User: What surface does this nanobody cover on its target, a bacterial HicB family antitoxin?

Target: MTDIFEKYTYRVTWSEEDEAFVGLCSEFPSLSWLAETSEQTLKGIHYVVKDCVEAMLKNGEEIPIPIIYPITCLIFSARK

Starting nanobody: EVQLVESGGGLVKPGGSLRLSCAASGFAVGDYLMAWFRQAPGKEREFVSKIVIRGTTRYADSVKGRFTISRDNAKNSLYLQMNSLRAEDTAVYYCARRNIGIDDVSWIWGQGTLVTVSS

Computed backbone of the complex, before any changes:
């Protein structure tokens, strides 16, 4: 079975200020994890979110419903 | 709870030295960009020094060669060694942790420690 936190939306981006990759999760907007590679960063934010979800469930708190982002293909016209 | 507590400020004569400490709790200092800022009376808070996760250090031009930032991951602490102090270094010094979220890039601040450089 796929755990609900695996259905969340994760983002990894480079930060010049931090000189590191930043992992983010749309459903947990205040959480982040920083690491030296994209792969480490994704694993890190995934794990942090997993720990947060497990703690919330243990405390009887509701957890976020995954945000479903439709994939949209944009077709450009060379008109003004 | 994330907390930053600075110490080591005081009165020192020009040319003297001080070592500031910042005890962190609720997170590991090695996992974030850590920094020192300072604020002189009537001025905006200004960047002094930072240490990034990989350990690279950066300094404001006004303090290069005189100040050294360091961290001790085992003690979960950040330090600022300040040498050759000048009157213009007089300020409240703040320990800071980078805070990054989806829509929020900010700093988490300590309460500050006062450094006074005076004859």

Model: It covers an acidic stretch of the target, E17, D18 and E19, strand residues including V22, L24 and L34, and loop residues around P29 and E36. All structures and binding effects here are inferred by computation, not observed. Numbering is sequential along each chain, with no antibody scheme.

User: Call the best design so far the incumbent. Binder I100, in CDR3, rests against target V22 and makes a backbone hydrogen bond to S32. Does I to T at position 100 make the binder less sticky?

Model: Yes, it is predicted to be less sticky. No reliable pose emerges, but polar threonine probably suits that hydrophobic valine less well.

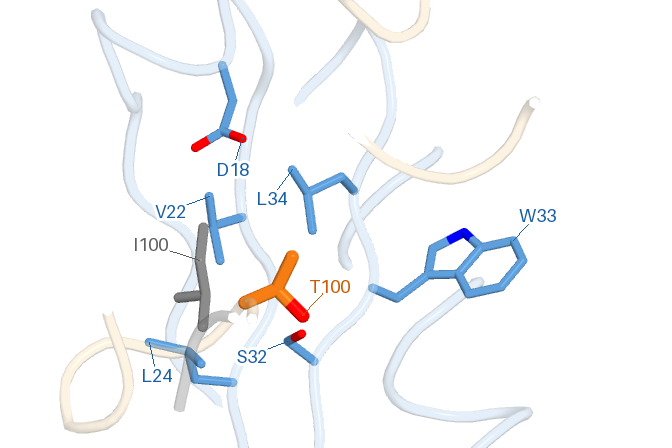
I to T at 100 near target V22, S32 and L34, with the old side chain gray, the new orange and target residues blue. Here and below, any dashes link polar atoms that lie close in one sampled model; a bond that most other predictions lack is treated as absent in the text.

User: Binder D31 touches target W33, K50 salt-bridges E17, and T56 grazes E19. Do D to Y at 31, K to H at 50 and T to K at 56 leave affinity intact?

Model: No, predicted affinity drops, and the pose is uncertain. Losing the salt bridge may matter, though the mutations cannot be separated.

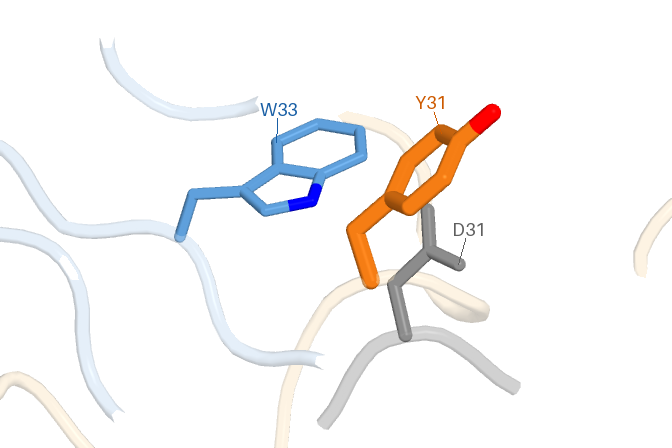
D to Y at 31 beside target W33.

User: Binder L33 and R98 contact target E17 and D18, and R54 touches E36. How does a mutant with L to A at 33, R to E at 54 and R to P at 98 compare with the incumbent?

Model: It is predicted to fall far short, with no dependable pose. Removing two positive charges and adding a negative one probably suits this acidic surface badly.

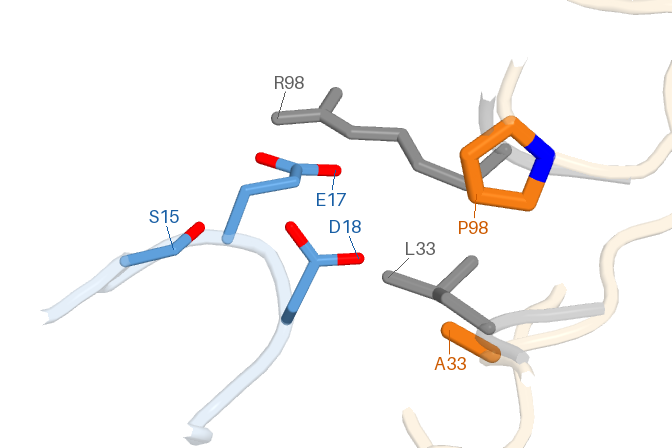
L to A at 33 and R to P at 98 near target E17 and D18.

User: Binder R54 touches target E36, R58 salt-bridges E19, and I102 lies against L24, C25, S26 and P29. Together, are R to S at 54, R to Y at 58 and I to Y at 102 beneficial, detrimental or neutral?

Model: Neutral in the prediction, so the start stays. Y58 hydrogen-bonds to target E19, and Y102 to R11 and S26. These gains may offset the lost salt bridge and binder D31's lost contact with target W33.

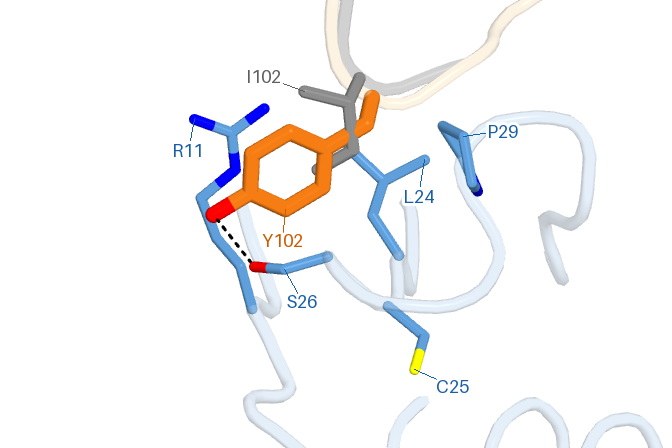
I to Y at 102 among target R11, L24, S26 and P29.

User: Binder L33, in CDR1, sits against target E17 and D18. Does L to K at 33 make the binder less sticky?

Model: Yes, far less by prediction, with no settled pose. Despite the acids nearby, a long charged side chain may not fit here.

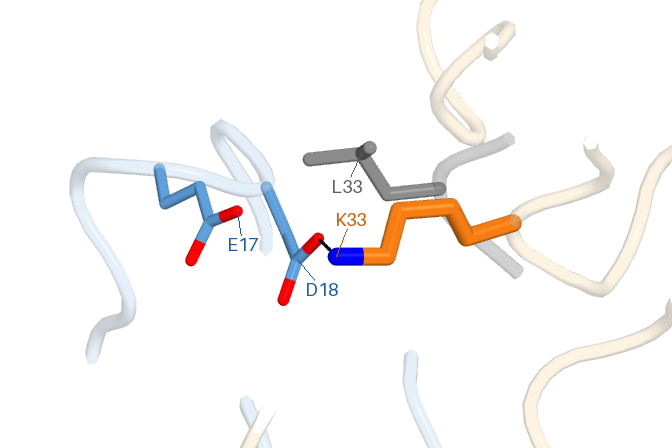
L to K at 33 beside target E17 and D18.

User: Binder R98, in CDR3, touches target E17 and salt-bridges D18. Does R to H at 98 leave affinity intact?

Model: No, computed affinity drops. The pose is unresolved, but mostly uncharged histidine presumably gives up a salt bridge that this design relies on.

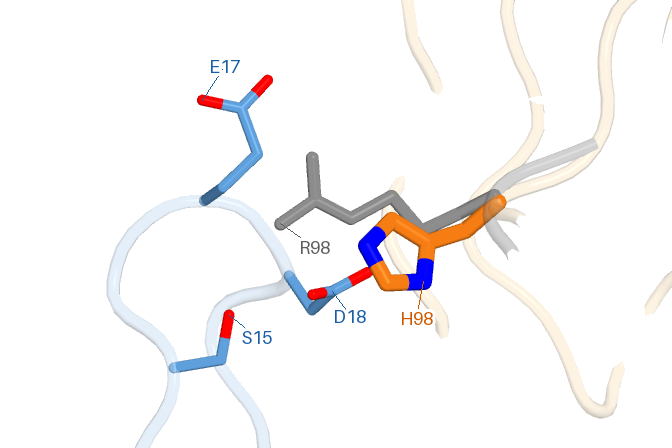
R to H at 98 near target S15, E17 and D18.

User: Binder R54, in CDR2, touches target E36. How does R to S at 54 alone compare with the incumbent?

Model: It is predicted to outperform it by far and becomes the incumbent. Serine still touches target E36, while binder I53 gains target A20 and A35. Removing arginine may let its neighbor settle against the strands.

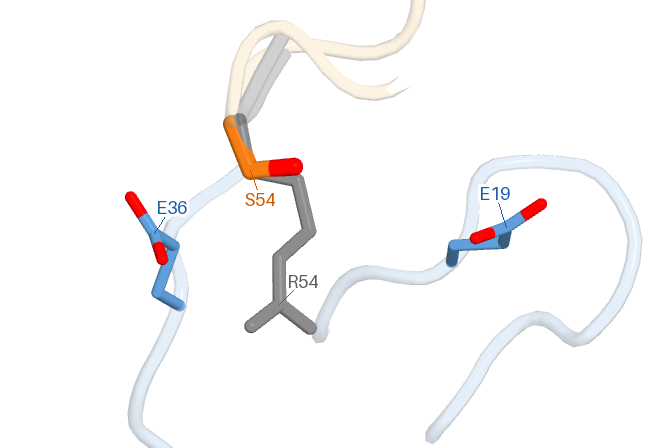
R to S at 54 near target E19 and E36.

User: Binder I102 lies along target L24, C25, S26 and P29. Which label fits I to L at 102: beneficial, detrimental or neutral?

Model: Neutral as modelled, so it is not kept. Leucine trades target C25 for R11 and retains the backbone hydrogen bond to P29, which may matter more than side-chain shape.

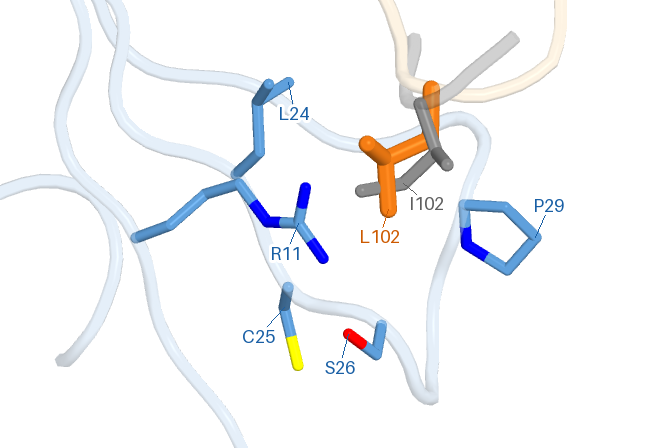
I to L at 102 among target R11, L24, C25 and P29.

User: Binder K50 and R58 salt-bridge target E17 and E19 respectively, and T56 brushes E19. Do K to Y at 50, T to N at 56 and R to K at 58 make the binder less sticky?

Model: Yes, it is expected to be far less sticky, and no trustworthy pose appears. The lost charge at 50 is a plausible but unisolated cause.

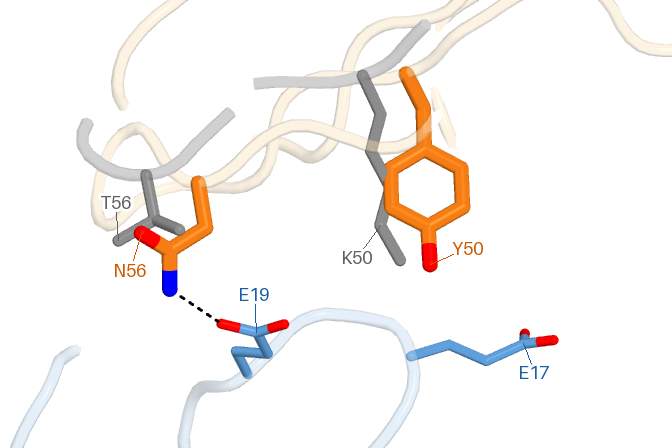
K to Y at 50 and T to N at 56 near target E17 and E19.

User: Binder L33 contacts target E17 and D18, R58 pairs with E19, and G101 skims L24 and P29. Do L to T at 33, R to K at 58 and G to T at 101 leave affinity intact?

Model: Predicted affinity actually increases, and all three carry forward. T33 hydrogen-bonds to target D18, K58 keeps the salt bridge, and T101 touches target S30. Binder T101 and D103 both bond to the backbone of target P29. The added hydrogen bonds may jointly explain the gain.

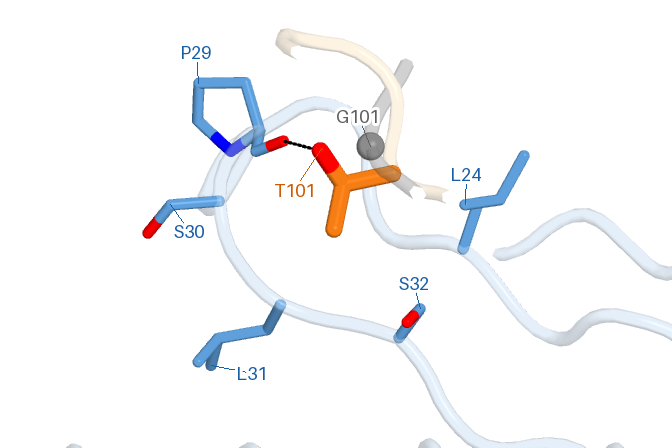
G to T at 101 near target L24, P29 and S30.

User: Binder R98 still touches target E17 and salt-bridges D18. How does R to H at 98 compare with this incumbent?

Model: It matches closely in predicted affinity and is not kept. Histidine hydrogen-bonds to target D18, and binder W107 reaches target E17. With binder T33 also holding D18, the salt bridge may now be dispensable.

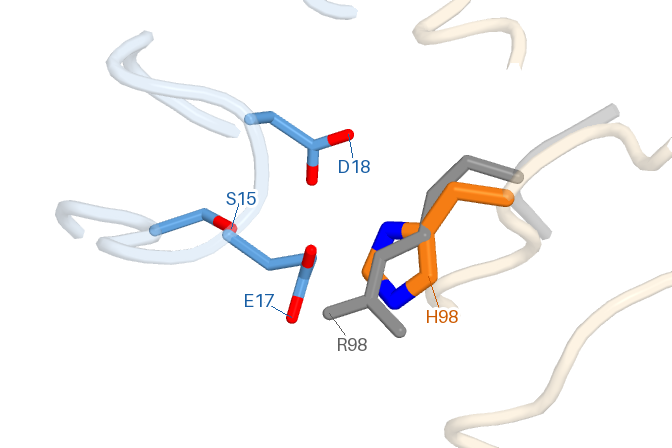
R to H at 98 beside target E17 and D18.

User: Binder V52 touches target D18, I100 touches V22 and L34, and I102 touches L24 and P29. Choose a label for V to G at 52, I to V at 100 and I to L at 102 together.

Model: Neutral by prediction, so the incumbent stands. G52 has no stable contact and V100 loses target L34. Both CDR3 replacements remain hydrophobic and keep their backbone bonds, which may suffice.

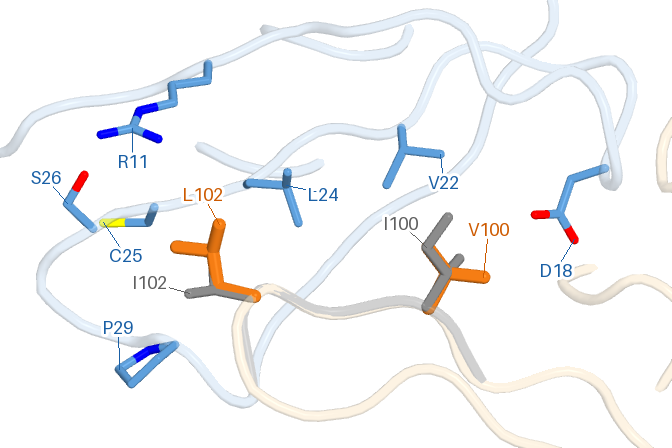
I to V at 100 and I to L at 102 near target V22, L24 and P29.

User: Binder T33 hydrogen-bonds to target D18, while K58 and R98 salt-bridge E19 and D18 respectively. Do T to S at 33, K to R at 58 and R to H at 98 make the binder less sticky?

Model: No, it is predicted to become stickier, and this mutant takes over. S33 and H98 both hydrogen-bond to target D18. R58 holds target E19, now joined by binder K50 and V52, and binder W107 meets target E17. Fuller engagement of the acidic stretch probably helps, though no single mutation earns the credit.

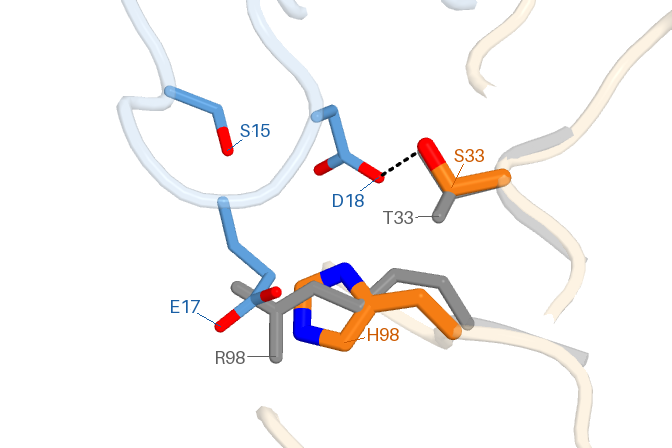
R to H at 98 and T to S at 33 near target E17 and D18.

User: Binder S54 touches target E36, T101 touches S30, and D103 bonds to P29 through its backbone. Do S to D at 54, T to S at 101 and D to S at 103 leave affinity intact?

Model: No, computed affinity drops sharply, without a credible pose. Repulsion between D54 and target E36 is one possible contributor.

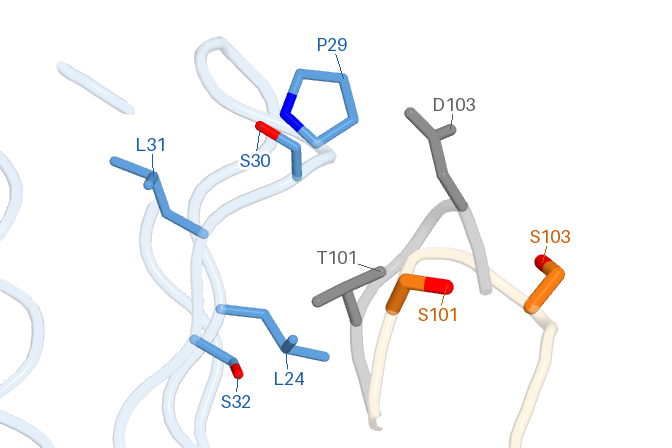
T to S at 101 and D to S at 103 near target P29 and S30.

User: How does S to F at 54, at that same contact with target E36, compare with the incumbent?

Model: The prediction is a close match, so serine stays. Phenylalanine covers target A20, L34, A35 and E36, but binder I53 loses A20 and A35. The ring seems to take over its neighbor's packing with little net gain.

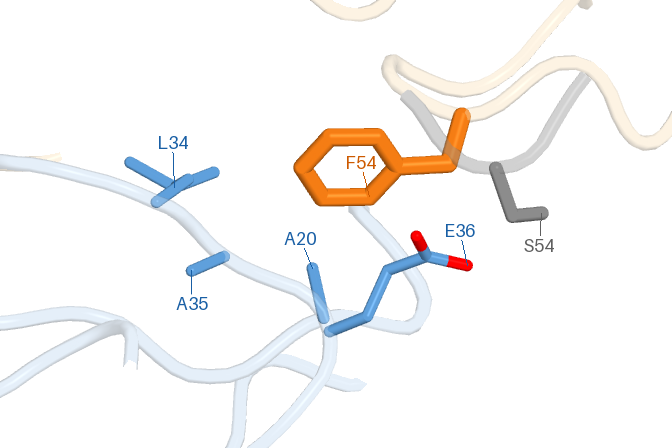
S to F at 54 among target A20, L34, A35 and E36.

User: Binder I53 nestles against target A20, L34, A35 and E36. Is I to V at 53 beneficial, detrimental or neutral?

Model: Detrimental, as modelled. Valine retains only target L34, probably because it is too short to span the patch.

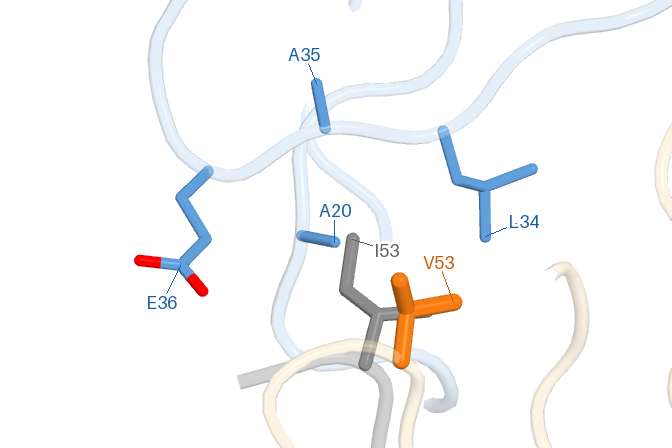
I to V at 53 beside target A20, L34, A35 and E36.

User: Binder K50, in CDR2, salt-bridges target E17 and E19 and hydrogen-bonds to E17's backbone. Does K to R at 50 make the binder less sticky?

Model: Yes, far less sticky in the prediction. Arginine makes the same contacts, so they do not explain the loss.

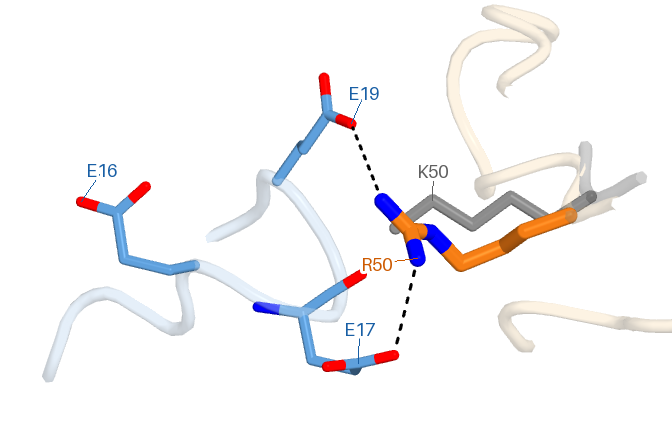
K to R at 50 near target E16, E17 and E19.

User: Binder S33 touches and hydrogen-bonds to target D18. Does S to R at 33 leave affinity intact?

Model: No, expected affinity falls steeply, and the pose is undetermined. As with lysine, there may be too little room for a long cation.

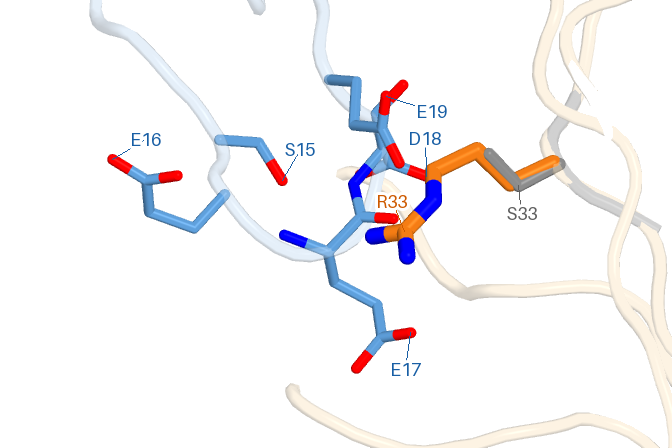
S to R at 33 near target E17, D18 and E19.

User: Binder S54 touches target E36, R58 salt-bridges E19, and D103 holds P29. How does a mutant with S to T at 54, R to Y at 58 and D to L at 103 compare with the incumbent?

Model: It falls short in predicted affinity. T54 keeps target E36, L103 adds S30, and Y58 hydrogen-bonds to E19. However, E19 loses its salt bridges to binder positions 50 and 58, which may outweigh the additions.

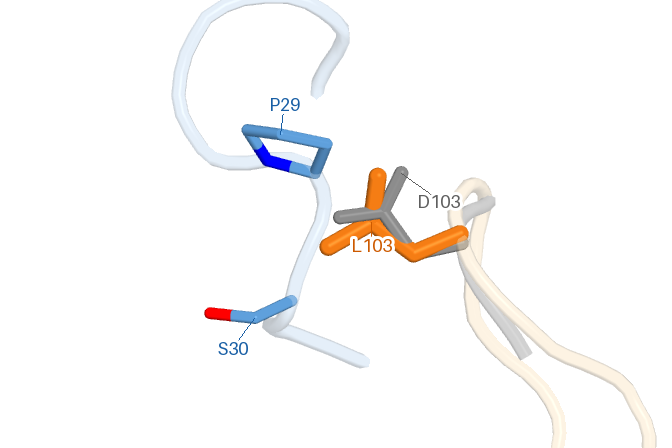
D to L at 103 beside target P29 and S30.

User: Which design is best overall?

Model: The incumbent, predicted to bind far better than the start. It carries L to S at 33, R to S at 54, R to H at 98 and G to T at 101.

Final nanobody: EVQLVESGGGLVKPGGSLRLSCAASGFAVGDYSMAWFRQAPGKEREFVSKIVISGTTRYADSVKGRFTISRDNAKNSLYLQMNSLRAEDTAVYYCARHNITIDDVSWIWGQGTLVTVSS

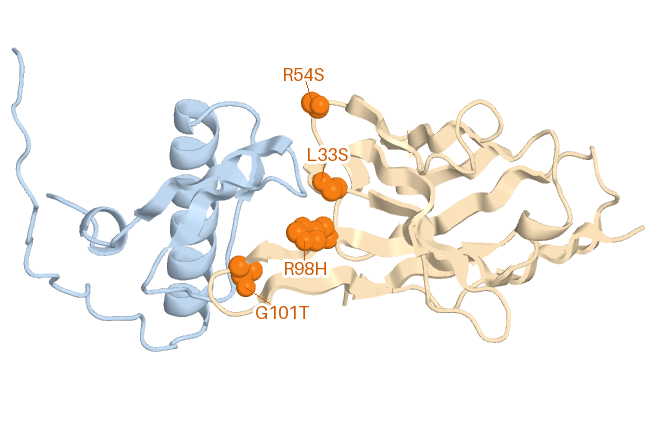
The final complex, with the target pale blue, the binder pale orange and side chains that differ from the start as orange spheres.

User: What does this target want from a binder?

Model: Around target E17, D18 and E19, the predictions favor lysine specifically at binder position 50, a positive residue at 58, and a small hydroxyl side chain at 33. With that hydroxyl present, histidine can serve at 98.

On the strands, they favor isoleucine at 53 against target A20, L34 and A35, and isoleucine or valine at 100 against target V22. Serine or phenylalanine at 54 is preferred to arginine. Along the target's P29 loop, the best design has threonine at 101 and backbone hydrogen bonds from 102 and 103, with isoleucine or leucine suiting 102.

The predictions disfavor lysine or arginine at 33, arginine at 50, valine at 53 and threonine at 100. Acids at 54 are also suspect, though they appear only alongside other mutations. Even on this acidic surface, positive charge seems to help only where the side chain fits.